Side-chain swaps in a nanobody against an EthD domain-containing protein

The target, an EthD domain-containing protein from Actinomycetota: MPAHVWTDTWKVKPGRVEDFVSLMEKFDGILTRLDVRPSYHTLVQELAGPGAGGGFNTFHHTFGYPSYEEYGKATDIFFADPEFEELFGVDALGPDAPCETVHGAIGQVVFMK

The starting nanobody, numbered sequentially along its chain: DVQLVESGGGSVQAGGSLRLSCAASGRLSRFYILAWFRQAPGKEREFVVAINGNSGRTSYADSVKGRFTISVDNAKDTVYLQMNSLKPEDTAVYYCAAIGKGFLSLGEYQYWGLGTQVTVSS

A model of the two together, with the target as the first chain:
Amino acid sequence: MPAHVWTDTWKVKPGRVEDFVSLMEKFDGILTRLDVRPSYHTLVQELAGPGAGGGFNTFHHTFGYPSYEEYGKATDIFFADPEFEELFGVDALGPDAPCETVHGAIGQVVFMK
Amino acid sequence: DVQLVESGGGSVQAGGSLRLSCAASGRLSRFYILAWFRQAPGKEREFVVAINGNSGRTSYADSVKGRFTISVDNAKDTVYLQMNSLKPEDTAVYYCAAIGKGFLSLGEYQYWGLGTQVTVSS
């Protein structure tokens, strides 16, 4: 059971969902290559509910590790990776990105059943 | 509780130089990306330059390439922007910004200073 998770919320630009999903799949591939696989890694498209915008362009991305220590070790490794730098470094897409961050945080799992 | 505080702004004539400083309230090593942005009156904020705190790799906007240089001093927890060959179009409020380690971002900055004014007269 992961004790600590990274969660972020992205608003994806019209017509850019495939690009965004590909980016997140590349990130997942980096975690495998570096042998820092999280306990789980999910990408969820928001469809409906109180507070949903109705545009179907909001995505929630989550990955987690068994402890804060394991999360820290993993991030130290993948943040140092040159391929990760190509995706999220100084040359990252910025205004031309397929999406923008709405929120991002590290959290603690209260329960998972 | 991270603060970024810019200083070194002022007025200069075209062709002159200025050096901006951005002091962090904590260790610079906690940031993945450090950057300068600027905003001229009536315009949107624009990217100037960024540096990866780990690798030292930089990316400059075309409009400042060759004239501006970003650097970091980890001992003083300070980021610098050396601005040479200044032009009137460089007149703007300059902001220091950062992306923390552990945060996924596609060029969207989490920490911002309050800005320092740079005015270049023709």

Every structure and binding outcome below was computed, and none was measured.

1. The first mutant swapped Y to L at position 32 and L to F at position 104. In CDR1, Y32 had rested against target F79 and F84, while L104 in CDR3 sat among target W10, F27, F84 and F88. The pair was predicted to be severely damaging, and no reliable bound arrangement emerged. Losing a ring at 32 or crowding the aromatic pocket at 104 could each have been responsible.

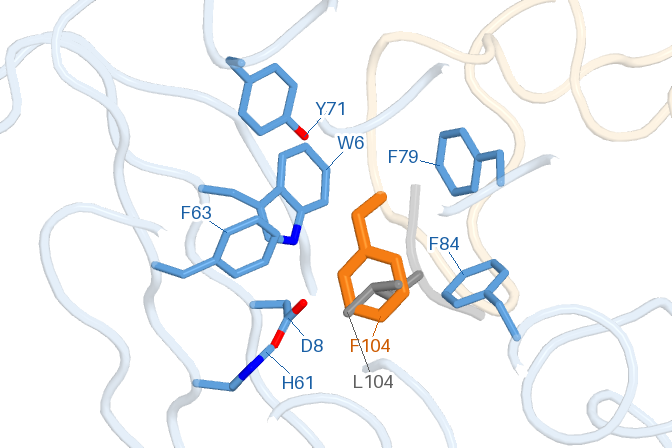
L to F at position 104 near target W6, F63, Y71 and F84, with the old side chain gray, the new one orange and target residues blue. The close-ups each come from a single predicted structure, whose polar contacts are dashed; the text counts only contacts that most of the models share.

2. Again from the start, this mutant swapped Y to F at position 32 and S to M at position 59, in CDR2. Y32 had touched target F79 and F84, and S59 target V90. Prediction rated the swaps advantageous, making this the running best. F32 added target E85, F88 and G89, M59 reached target L93, and binder N52 gained a hydrogen bond to the target's V90 backbone. Both swaps probably suited this largely nonpolar surface, though their shares could not be separated.

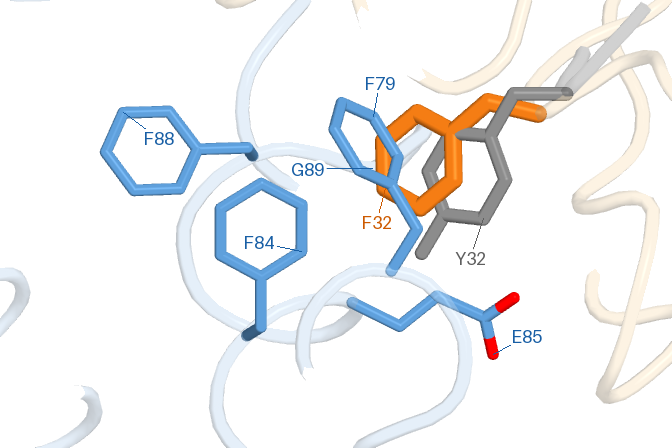
Y to F at position 32, with target F79, F84, E85, F88 and G89.

3. Two CDR2 swaps followed, A to T at position 50 and G to N at position 53. A50 had grazed target V90 and L93, and G53 target E85. The modelled effect was damaging, so both were dropped. The nanobody shifted: T50 met target V90, N53 found no lasting partner, and binder N52 lost its hold on V90. The larger side chains may have displaced the loop.

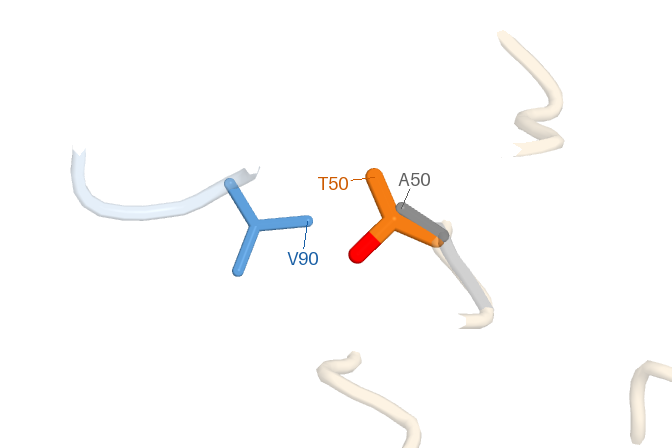
A to T at position 50 beside target V90, with the old binder laid onto the new pose.

4. This mutant swapped I to T at position 51 and S to A at position 55. I51 had only brushed target V90, whereas S55 hydrogen-bonded to target E85 through both side chain and backbone. The combination was predicted to be damaging and was discarded. T51 still brushed V90, but A55 kept only the backbone bond, and binder N54 lost its bond to the target's F79 backbone. Removing the hydroxyl plausibly loosened this polar network.

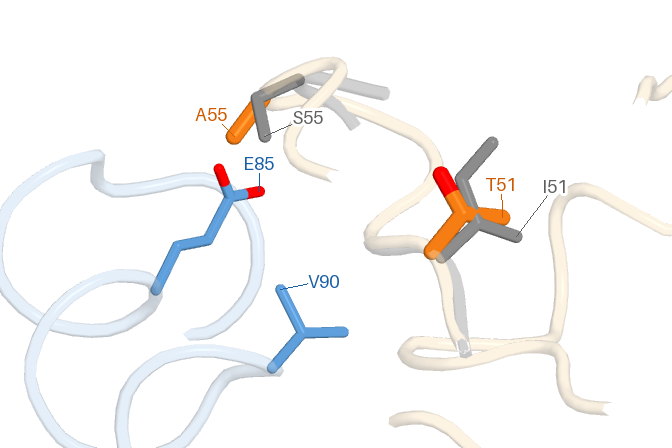
S to A at position 55 and I to T at position 51, with target E85 and V90.

5. In CDR3, the swaps were S to R at position 105 and L to Y at position 106. S105 had lain against target T101, and L106 against target W10, F88 and A92, with its backbone bonded to T101. These too were computed to be damaging and were set aside. Y106 added target L23 and C99, while R105 made only glancing contact. A rigid, polar-tipped ring may have fitted the pocket poorly, or arginine may have been too large for its site.

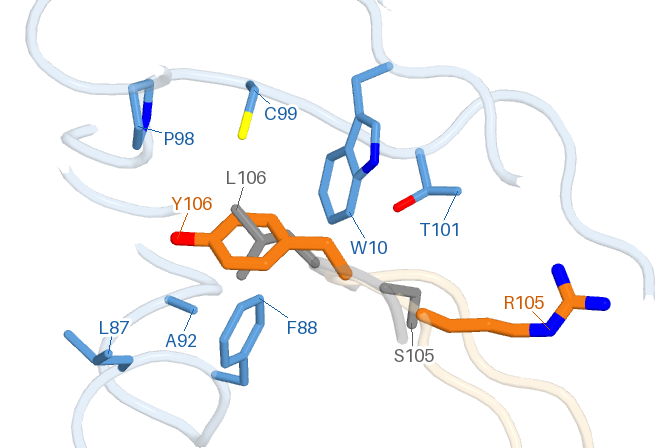
L to Y at position 106 and S to R at position 105, with target W10, F88, A92, C99 and T101.

6. Next came N to I at position 52 and K to Y at position 101. N52 had touched target E85 and V90 and hydrogen-bonded to the V90 backbone, and binder K101 had leaned on target F79. The prediction was for severe damage, leaving the running best unchanged. Y101 still met F79, but I52 lay against target E85 and G89 without the bond, and binder N54 and S55 each lost a bond too. The asparagine amide may have helped organize CDR2.

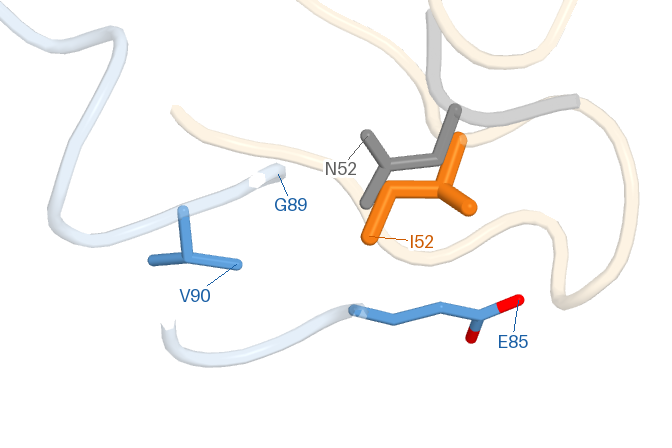
N to I at position 52, with target E85, G89 and V90.

7. This mutant swapped E to G at position 108 and Y to V at position 109. E108 had contacted target T101, and Y109 had lightly touched target L93. Modelling found the pair severely damaging, and it was not kept. G108 made only faint contacts, V109 held none steadily, and binder N52 lost target V90. Trimming both side chains may have left CDR3 less well supported.

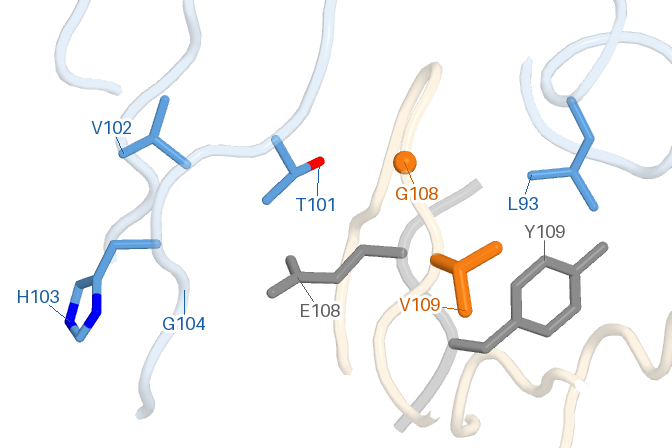
E to G at position 108 and Y to V at position 109, near target L93 and T101.

8. The swaps here were F to L at position 32 and I to V at position 51. F32 had spread across target F79, F84, E85, F88 and G89, while I51 skimmed target V90. The result was predicted to be severely damaging, with no dependable complex, and was rejected. Leucine at 32 had now appeared in both mutants that could not be placed, suggesting a need for the ring.

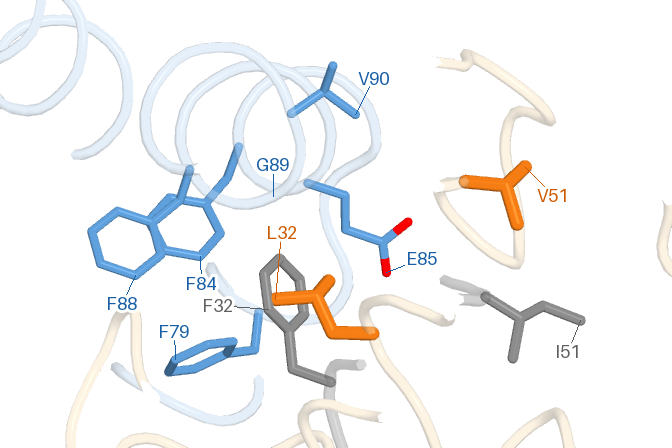
F to L at position 32 and I to V at position 51, with target F79, F84, F88 and V90.

9. This mutant swapped I to V at position 33 and F to Y at position 103. I33 had touched target G89 and V90, and F103 target W6. Together they were predicted to be advantageous, and the mutant became the running best. V33 and Y103 kept the same partners, so the contacts did not explain the gain.

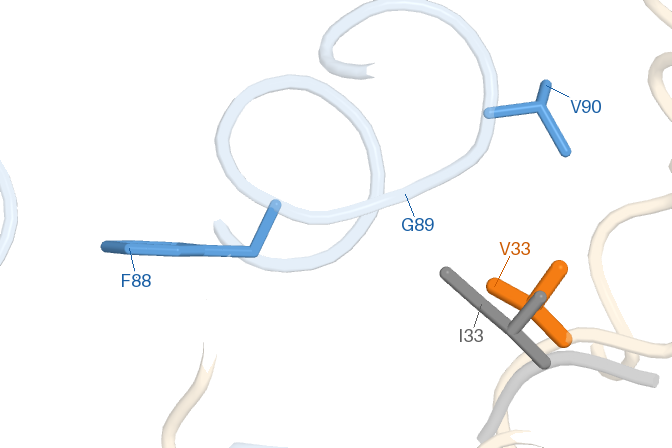
I to V at position 33, with target F88, G89 and V90.

10. Then came F to M at position 32 and E to I at position 108. F32 had covered the patch around target F79, F84 and F88, and E108 had touched target T101. The computed effect was severely damaging, with no trustworthy placement, so neither was retained. Flexible methionine may have been a poor substitute for a flat ring, although position 108 had also changed in an earlier heavy loss.

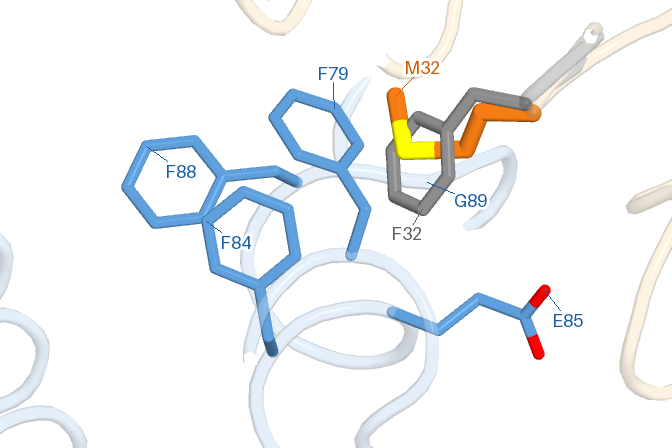
F to M at position 32, laid onto the earlier design's pose, with target F79, F84 and F88.

11. This mutant swapped N to H at position 54 and R to D at position 57. N54 had hydrogen-bonded to target E85 and the F79 backbone, while R57 touched target V90 and formed a salt bridge with target D91. Severe damage was predicted, and the running best stood. No convincing complex formed. Aspartate would probably be repelled by these acidic target residues, and histidine may have broken the bonds at 54.

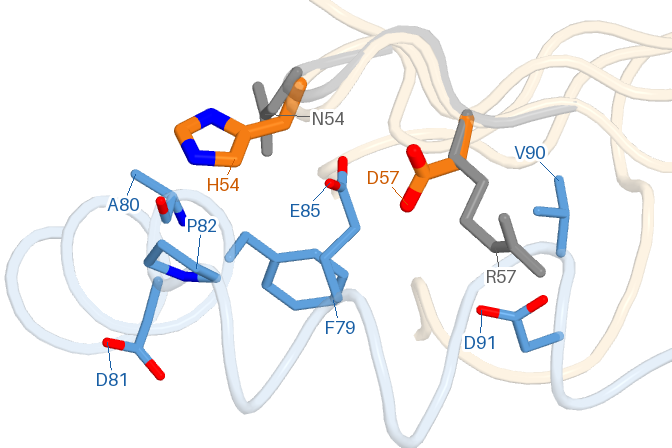
N to H at position 54 and R to D at position 57, laid onto the earlier design's pose, with target F79, E85, V90 and D91.

12. The next swaps were R to G at position 57 and Y back to F at position 103. R57 had paired with target D91, and Y103 had rested on target W6. This mutant was also modelled as severely damaging, gave no reliable arrangement and was dropped. Because F103 had been compatible with earlier complexes, losing the arginine was the likelier cause.

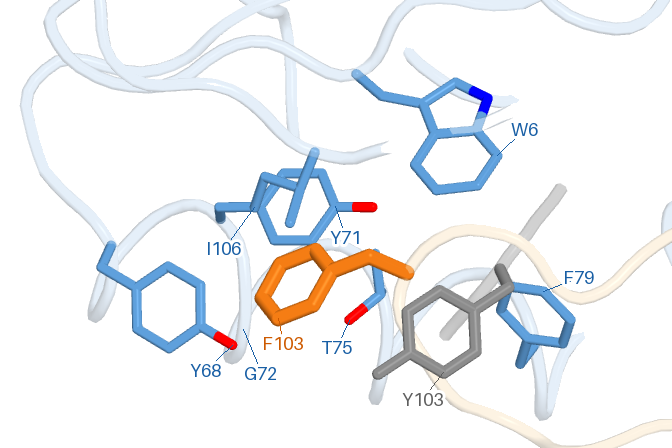
Y to F at position 103, laid onto the earlier design's pose, with target W6, Y71, T75 and F79.

13. This mutant swapped A to K at position 50 and L to T at position 106. A50 had just reached target V90, and L106 had nestled against target W10, F88 and A92. The pair was predicted to be severely damaging and went no further. The nanobody moved, and although K50 formed a salt bridge with target D91, T106 left the pocket for target L93 and T101. The new charge pair apparently could not offset the lost nonpolar contact or the shift.

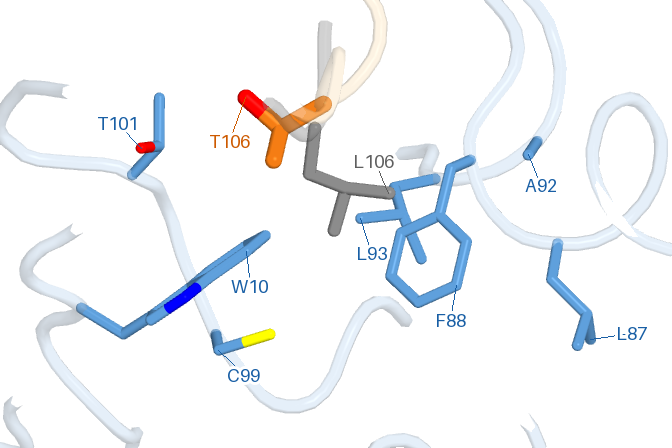
L to T at position 106, with target W10, F88, A92, L93 and T101.

14. The swaps were I to L at position 99 and L to M at position 106. I99 had lacked a steady partner, and L106 had touched target W10, F88 and A92. Computation judged them advantageous, giving a new running best. L99 met target L93, while M106 kept leucine's partners and added target F20, L23, P98 and C99. Binder F47, in the framework, reached target G94 and P95, and binder R57 gained a salt bridge with target E86. A long, flexible, nonpolar chain probably suited the pocket, though L99 may have contributed as well.

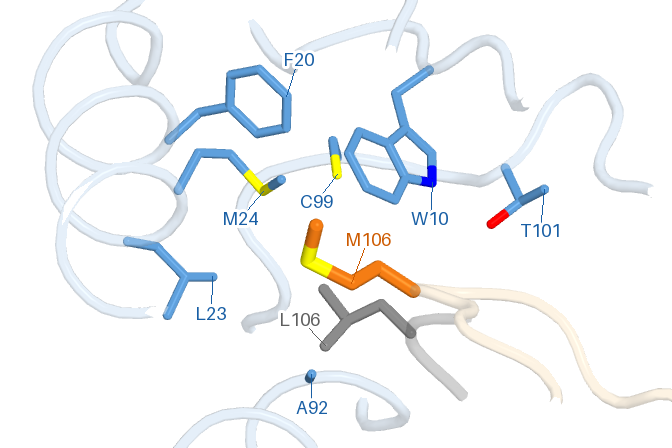
L to M at position 106, with target W10, F20, L23, A92 and C99.

15. This mutant swapped L to P at position 99 and G to H at position 107. L99 had touched target L93, and G107 had shared a backbone-to-backbone hydrogen bond with target A92. The predicted outcome was severely damaging, with no credible complex, and both were discarded. Proline may have distorted the base of CDR3, or histidine may have lacked room so close to the target's backbone.

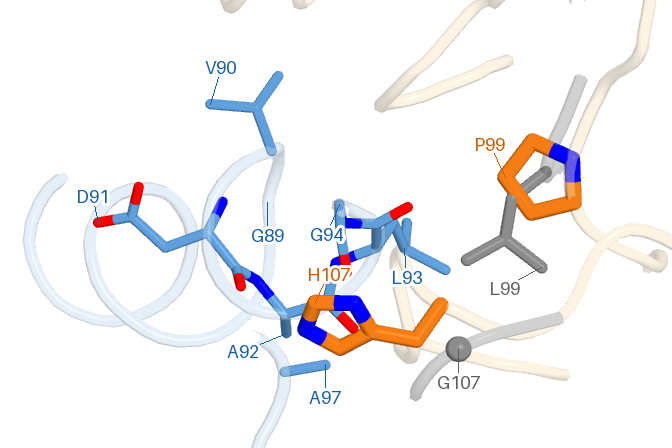
G to H at position 107 and L to P at position 99, laid onto the earlier design's pose, with target A92, L93 and G94.

16. Here the swaps were N to F at position 52 and S to Y at position 105. N52 had hydrogen-bonded to the target's V90 backbone, and S105 to target T101. They were predicted to be severely damaging and were not adopted. Both bonds vanished: F52 lay against target E85 and G89, and Y105 only grazed target F88. As with isoleucine at 52 and arginine at 105, replacing small hydrogen-bonding groups seemed costly.

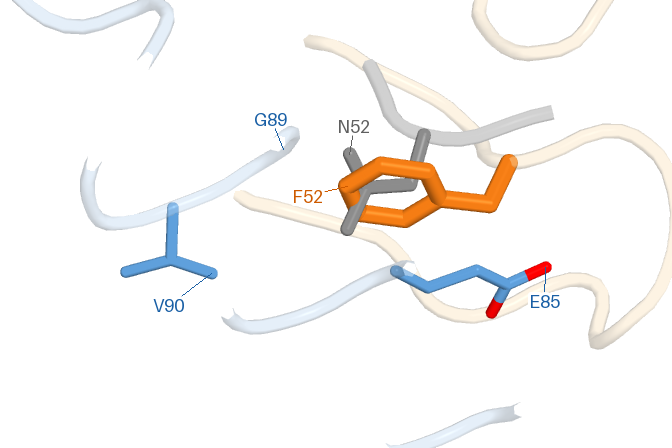
N to F at position 52, with target E85, G89 and V90.

The best design overall was mutant 14, which carried F32, V33, M59, L99, Y103 and M106. It was predicted to bind far better than the start, with a confidently modelled interface.

Its sequence: DVQLVESGGGSVQAGGSLRLSCAASGRLSRFFVLAWFRQAPGKEREFVVAINGNSGRTMYADSVKGRFTISVDNAKDTVYLQMNSLKPEDTAVYYCAALGKGYLSMGEYQYWGLGTQVTVSS

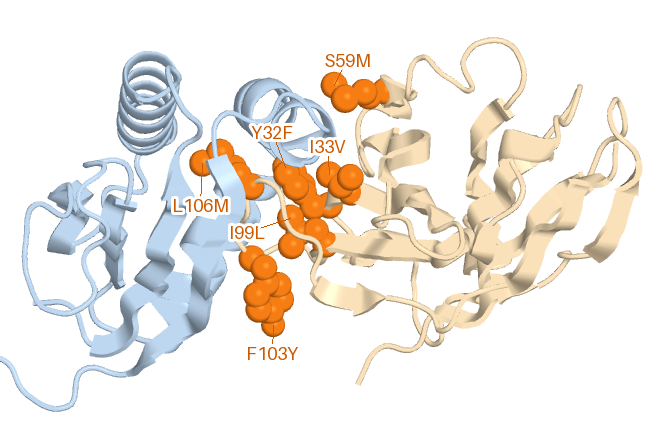
The whole final complex, with the target pale blue, the binder pale orange and side chains that differ from the start as orange spheres.

Since every mutant changed two residues, preferences at single positions remained inferences. The predictions favored a nonpolar core: phenylalanine at binder 32 against target F79, F84 and F88, leucine at 104 among target W6, W10 and F27, and methionine at 106 reaching toward target F20 and L23. Around it they favored an aromatic ring at 103 and aliphatic side chains at 33, 59 and 99, along the target stretch from G89 to L93.

At the polar edge, the predictions favored binder N52, N54 and S55 bonding to target E85 and nearby backbone, R57 facing target E86 and D91, and S105 bonding to target T101. They also favored keeping A50 and G107 small and retaining E108 and Y109. They disfavored removing the ring at 32 or the positive charge at 57, putting hydrophobic groups at 52 or bulky ones at 105, and placing a short polar residue or a tyrosine in the pocket at 106.